Recognition of a Bipolaris AA1-like domain by a helical minibinder

A surface of strands and loops poses a mixed chemical problem: its nonpolar side chains gain from being covered, while its charges and exposed backbone need new partners once water is displaced. The site considered here, on an AA1-like domain-containing protein from Bipolaris, has all of these features, and a 92-residue minibinder meets it with three helices. Both the structures and the binding outcomes are computational predictions, and none has been measured by experiment.

Target sequence: MRFTTPLFTLAACASAAAMPNPEVVAERAALAERDPVAFWDFDFVRSYFKGGFVETVSAKFVSDKYPEPKGFRSSCKTTYYDGSGPFNPDCTPGYFHYFFDLAHSDLTVQQRVSQPDELIIKGEATFSPNHKDNTLVGSIHIPVTAQYPAPYKPPN

Starting binder sequence: MKTRAERKLDAVLLFVGTPEIEDDLKEFLNEPYRGASPRQRRRIRQDQEYILEEMIAVLETLEDDPELSEEQRALARKLLRRFRRVLRRLRR

Predicted starting complex, target first:
């Protein structure tokens, strides 16, 4: 019996019409070093009542580096009515943050993770929640789009 | 299936209730101040300014949006003028 070694064929890349600038090349290299199988399962509910709303968020970070059941889960609740709550969502545990720009349907999230490395991870998505009764409700997978070493915050 | 623009208009309409209850917007924004201390009144104003600024920003994206009907755009422009007046009164 003869075994034939498979021939490794390198497909030629299509001709590039323009060279990317150095900033684009550096950004692409950073993205290539990230864990590509990482995202948040993000659940959003905003319930309106006269004069205000309550907004709740549930976010679960999913990654091969942080498998279930050891994955990170965060919940946030904010009430906008009588000055009793913070303007920004308050999340527990306090390592997850989000910002939803309703006017532009832009959702950004970030989270500090600590295994295997301590990082700040970020995601961005277009998010357009549905109207259901007196609520806005929606769910979305938000991929990690950037990661950085956990930042040192100098004294202000 | 609703467009993104229609979903944004729904969010504004959920805040105000129905378009026929425009006069209730002022009463609706005044209710939380009943019995409030001066410190609490300042915090309530911050919450109301935040909500009004969000609704104004949404309406500004809608007033000329081609995905809306002319009737819907007209409603957005009417609400935008109303919310701008309310915000100016709130800030005094």

Each variant is made from the running best, initially the starting design, and compared with it. The first combines R7M and E54Q. In the binder's first helix, Arg7 hydrogen-bonds to target Asn130 and the backbone of Ser128. In its third, Glu54 forms a salt bridge with target Arg46 and touches Leu102. The variant scores far below the running best and cannot be placed reliably on the target. Methionine lacks arginine's hydrogen-bond donors and glutamine lacks glutamate's charge, so either loss could be responsible.

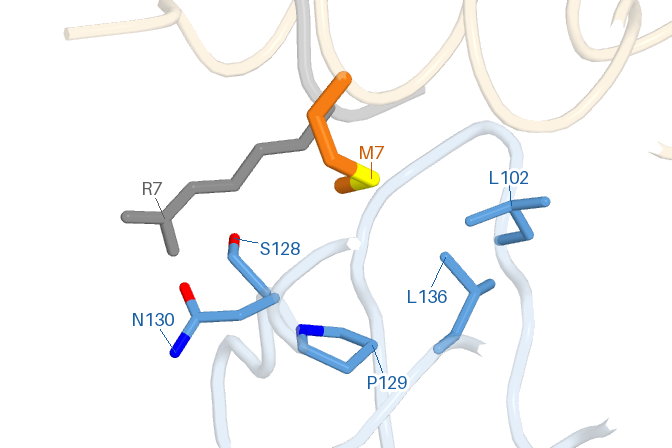
R7M near target Ser128 and Asn130, with the old side chain gray, the new one orange and target residues blue. Throughout, dashed lines are the polar contacts of just the one model drawn; the description keeps to bonds found in a majority of the models.

F15M replaces a first-helix ring that rests against target Tyr48. The result is a poorer predicted binder. Met15 still reaches the tyrosine, which suggests that a flexible thioether covers it less effectively than a flat, rigid ring.

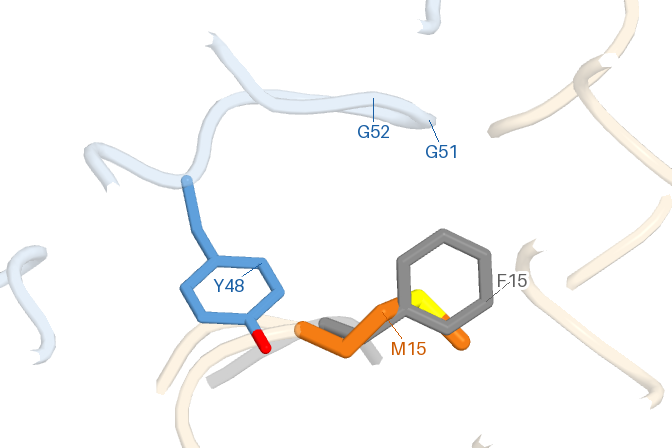
F15M beside target Tyr48, Gly51 and Gly52.

In the second helix, P32E changes a proline that lies against target Tyr81. The calculation strongly disfavors it. Glu32 finds no lasting partner, and binder Asp47 loses its hydrogen bond to the Tyr81 backbone. New contacts, from binder Asp24 to target Lys50 and binder Phe28 to Tyr81, do not compensate. Proline probably both covers the tyrosine and holds the local geometry.

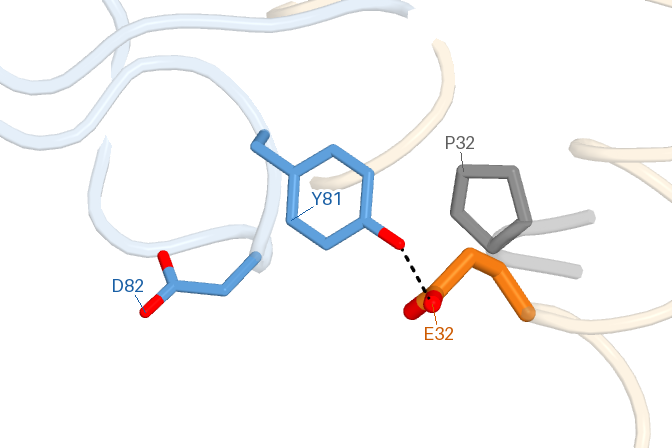
P32E beside target Tyr81 and Asp82.

D10S and R43L are made together. Binder Asp10 touches target His131, while Arg43, in the third helix, lies against target Gly83 and hydrogen-bonds to its backbone. The predicted effect is strongly negative, leaving the binding mode uncertain. Leucine's side chain cannot donate that bond, and serine may be too short for the histidine, but their effects cannot be separated.

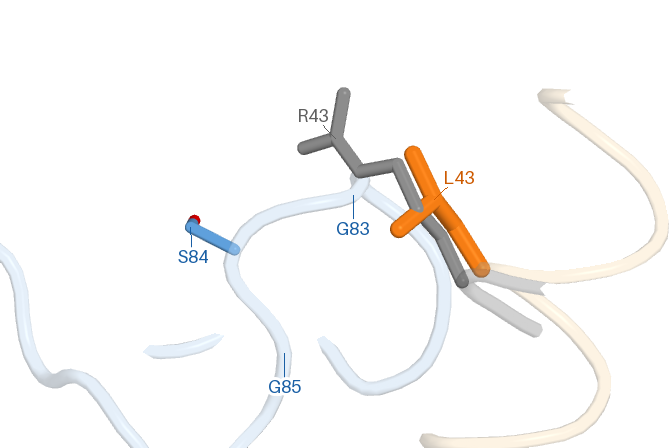
R43L near target Gly83, Ser84 and Gly85.

L14F alters a first-helix leucine that nestles among target Tyr48, His131, Asn134, Thr135 and Leu136. This variant is a much poorer predicted binder, with no well-defined position on the target. Since both side chains are hydrophobic, shape is the likely cause: a hollow that fits leucine may have no room for a benzyl group.

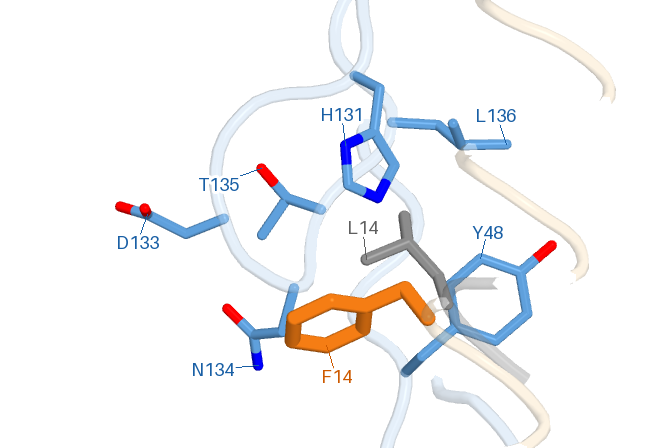
L14F among target Tyr48, His131, Asn134, Thr135 and Leu136.

R7Q with E54Y revisits the arginine bonded to target Ser128 and Asn130 and the glutamate paired with target Arg46. The pair scores far below the running best, and no dependable complex emerges. Glutamine can donate hydrogen bonds but is shorter than arginine and neutral, while tyrosine puts bulk in place of a charge. Either change may matter.

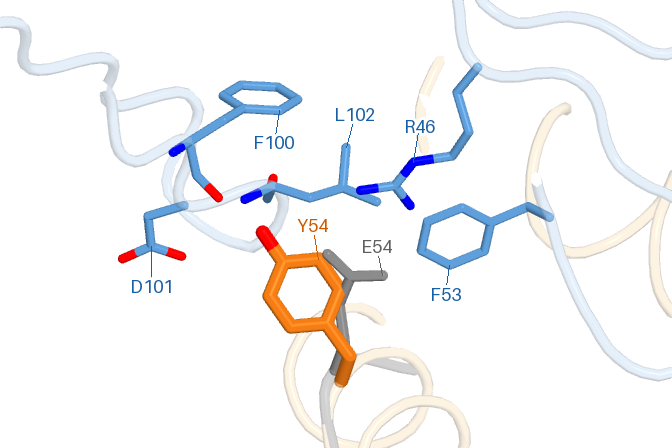
E54Y, overlaid on the earlier design's pose, near target Arg46, Phe53 and Leu102.

R7E and P32E put carboxylates in place of the arginine at target Ser128 and Asn130 and the proline at target Tyr81. The combination is strongly disfavored by the calculation, and its placement is unresolved. Glutamate cannot donate to a backbone carbonyl, but P32E is already very costly alone, so little can be concluded about R7E.

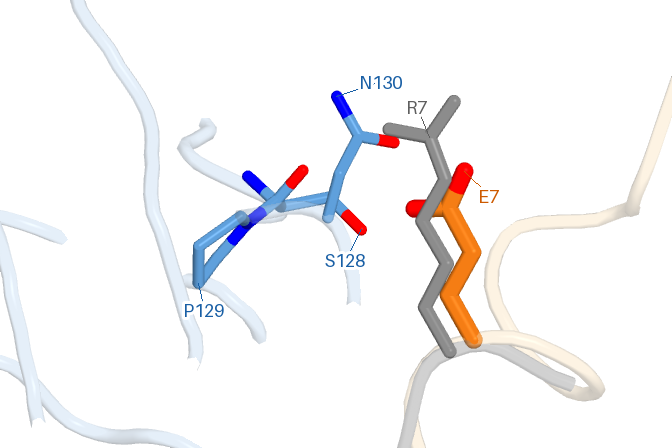
R7E, overlaid on the earlier design's pose, near target Ser128, Pro129 and Asn130.

D47E and A57N both fall in the third helix. Binder Asp47 touches target Tyr80 and hydrogen-bonds to the backbone of Tyr81 and Gly83, whereas binder Ala57 only grazes target Ala103. The predicted effect is large and negative. Yet Glu47 keeps those contacts and adds a bond to the backbone of target Asp82, and Asn57 remains marginal. The contacts do not explain the result, and an added hydrogen bond evidently guarantees no gain.

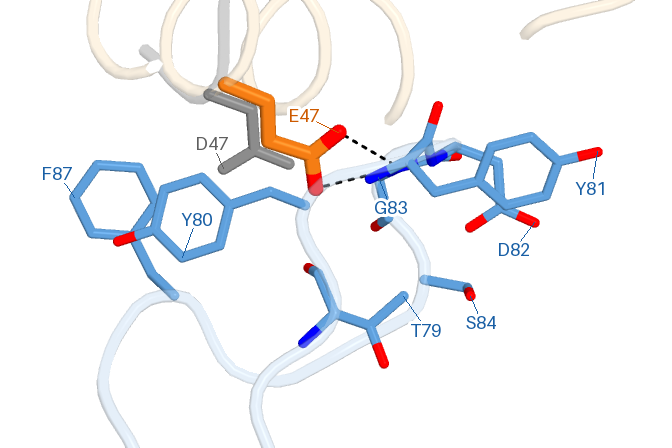
D47E beside target Tyr80, Tyr81, Asp82 and Gly83.

D10E lengthens the acid touching target His131, and Y50R, made with it, replaces a third-helix ring that rests on target Tyr80. The variant is a far poorer predicted binder, without a trustworthy docked arrangement. Lost aromatic packing is a plausible cause, although the longer acid could also fit badly.

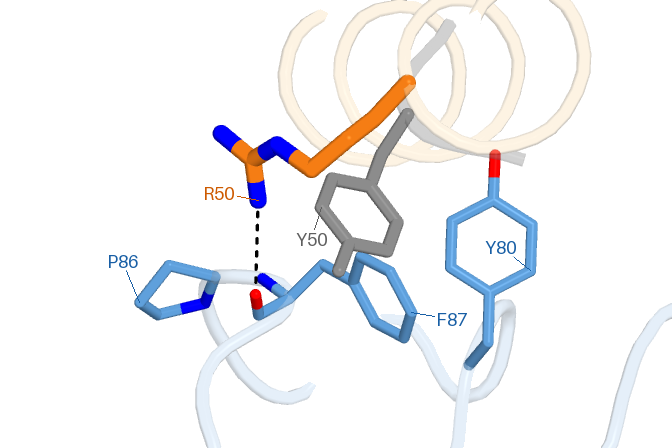
Y50R near target Tyr80, Pro86 and Phe87.

A11F and R43Y introduce two rings, one where binder Ala11 meets target Leu136, the other where binder Arg43 bonds to the backbone of target Gly83. The calculation strongly disfavors them and leaves the binder's orientation in doubt. Phenylalanine may crowd a close approach of the first helix, and tyrosine may fail to reproduce the backbone bond.

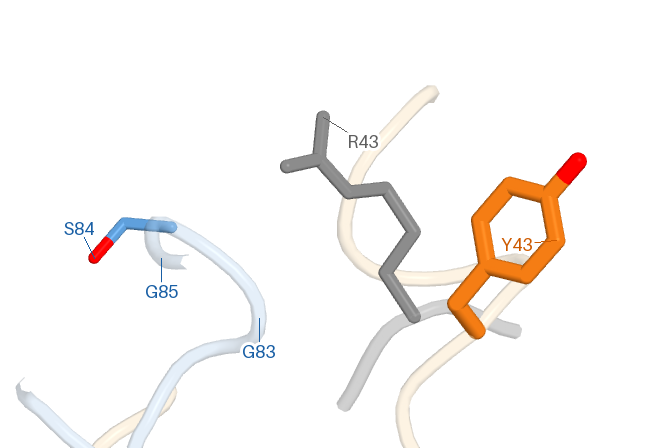
R43Y, overlaid on the earlier design's pose, near target Gly83, Ser84 and Gly85.

R7H changes only the arginine that bonds to target Ser128 and Asn130. It scores far below the running best, with no reliable binding geometry. Binder position 7 is therefore sensitive in its own right. Histidine, short and mostly neutral, probably lacks the reach or charge that suits these polar groups.

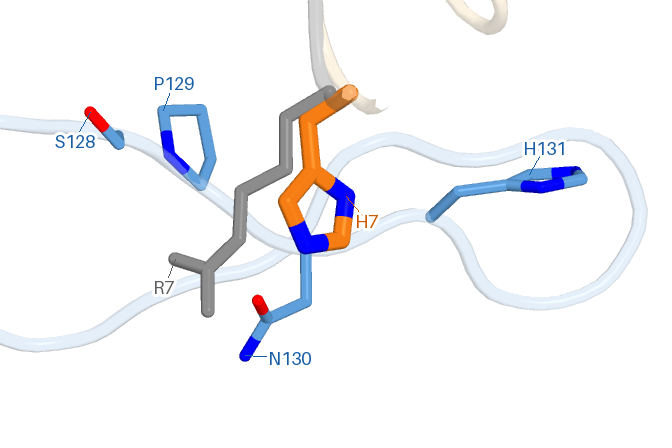
R7H near target Ser128, Asn130 and His131.

F28V puts a small branched side chain in place of a second-helix ring lying against target Lys50 and Gly51. The replacement is favored by the calculation, and this variant becomes the running best. Val28 keeps the Lys50 contact and gives up Gly51. Less bulk may let the helix settle more comfortably against this loop, though the contacts alone do not establish why.

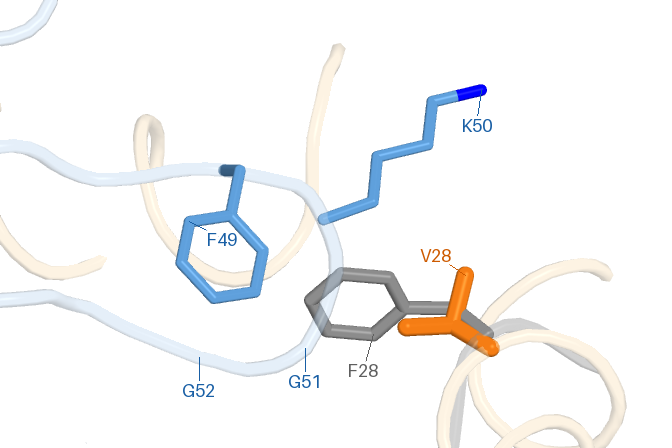
F28V beside target Lys50 and Gly51.

With Val28 carried forward, K8L replaces a first-helix lysine that hydrogen-bonds to the backbone of target Ala103. The predicted effect is strongly negative, and the modeled complex becomes uncertain. Leucine has no side-chain donor, so it probably leaves a backbone carbonyl without its partner.

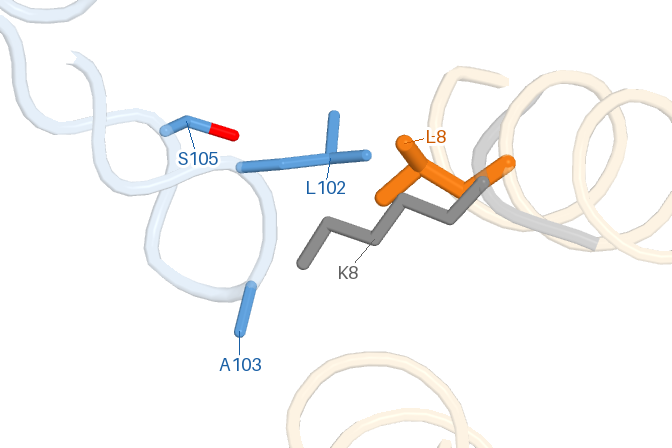
K8L, overlaid on the earlier design's pose, near target Leu102, Ala103 and Ser105.

D47P and E54Y replace two third-helix acids. In the running best, Asp47 touches target Tyr80 and Tyr81 and bonds to the backbone of Tyr81 and Gly83, while binder Glu54 pairs with target Arg46. The variant is a much poorer predicted binder and has no settled placement. Proline cannot accept those bonds through its side chain and may distort the helix, while tyrosine forfeits the salt bridge. The share of each is unknown.

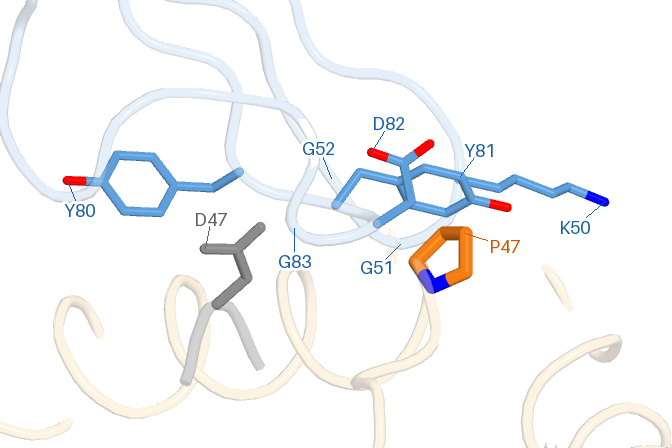
D47P, overlaid on the earlier design's pose, near target Tyr80, Tyr81 and Gly83.

I51L exchanges a third-helix isoleucine, in contact with target Phe53 and Tyr80, for its isomer. It scores far below the running best. Leu51 touches the same rings, so the contacts offer no explanation. Moving the branch point may spoil the detailed fit against them.

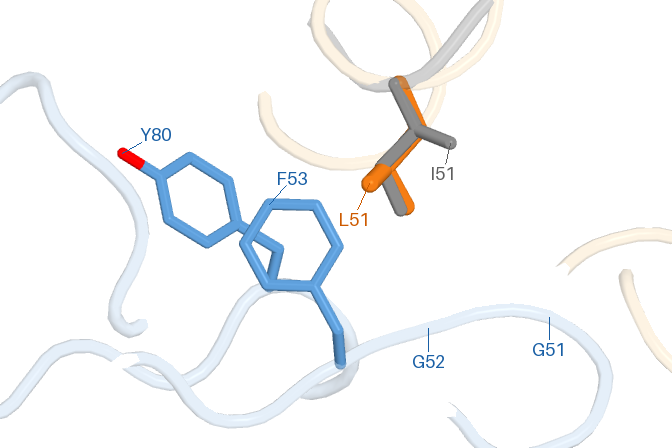
I51L beside target Phe53 and Tyr80.

R7K is paired with D23R. In the running best, Arg7 hydrogen-bonds only to target Asn130, and Asp23, in the binder's second helix, has no persistent target contact. The variant is a better predicted binder and becomes the running best. Lys7 keeps the Asn130 bond and regains the packing and backbone bond to target Ser128, while Arg23 makes no lasting contact. A long, cationic donor would suit this site, consistent with the results for methionine, glutamine, glutamate and histidine. However, D23R could act through overall charge or helix stability, so neither replacement can claim the gain alone.

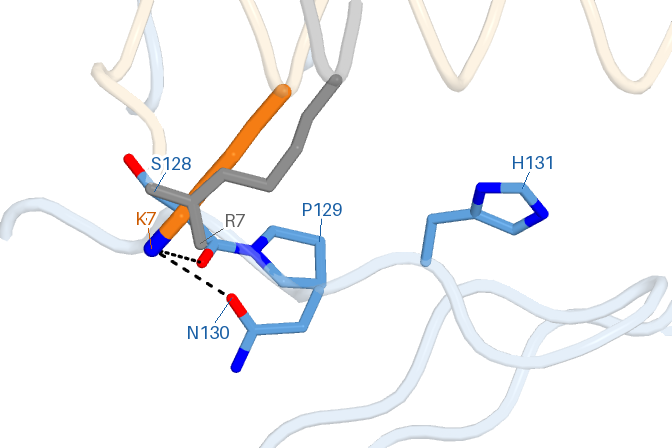
R7K near target Ser128, Pro129 and Asn130.

The best design overall carries R7K, D23R and F28V. It scores far above the starting design, and its interface is modeled with confidence.

Final binder sequence: MKTRAEKKLDAVLLFVGTPEIERDLKEVLNEPYRGASPRQRRRIRQDQEYILEEMIAVLETLEDDPELSEEQRALARKLLRRFRRVLRRLRR

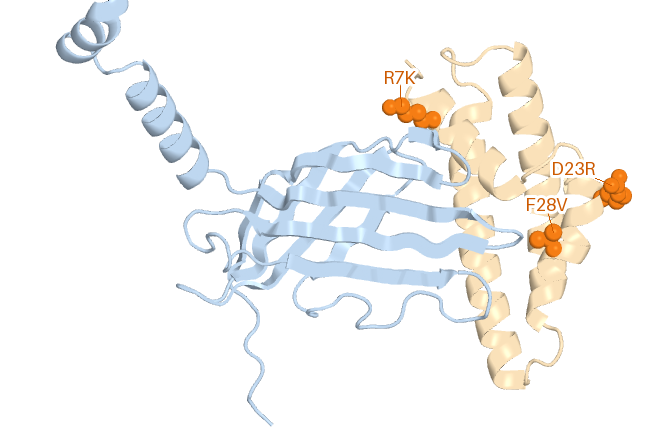
The final complex, with the target pale blue, the binder pale orange and the side chains changed by R7K, D23R and F28V as orange spheres.

The predictions favor a binder that gives this target's exposed backbone polar partners. That means a long, cationic donor at binder position 7, lysine in the best design, for target Ser128 and Asn130, and binder Lys8 for target Ala103. They also favor keeping binder Arg43 and Asp47 at the target loop around Gly83, and binder Glu54 opposite target Arg46, although that evidence comes only from paired replacements.

The favored nonpolar contacts are particular about shape: binder Leu14 in the hollow by target Tyr48 and Leu136, binder Phe15 on Tyr48, binder Pro32 on target Tyr81, and binder Ile51 against target Phe53 and Tyr80. At binder position 28, beside target Lys50, compact valine is preferred to phenylalanine. Paired replacements give weaker support to the binder's small Ala11 and aromatic Tyr50. The calculations argue against removing hydrogen-bond partners, putting charges in place of residues that cover the target's tyrosines, enlarging closely surrounded side chains, and assuming that one hydrophobic residue can stand in for another.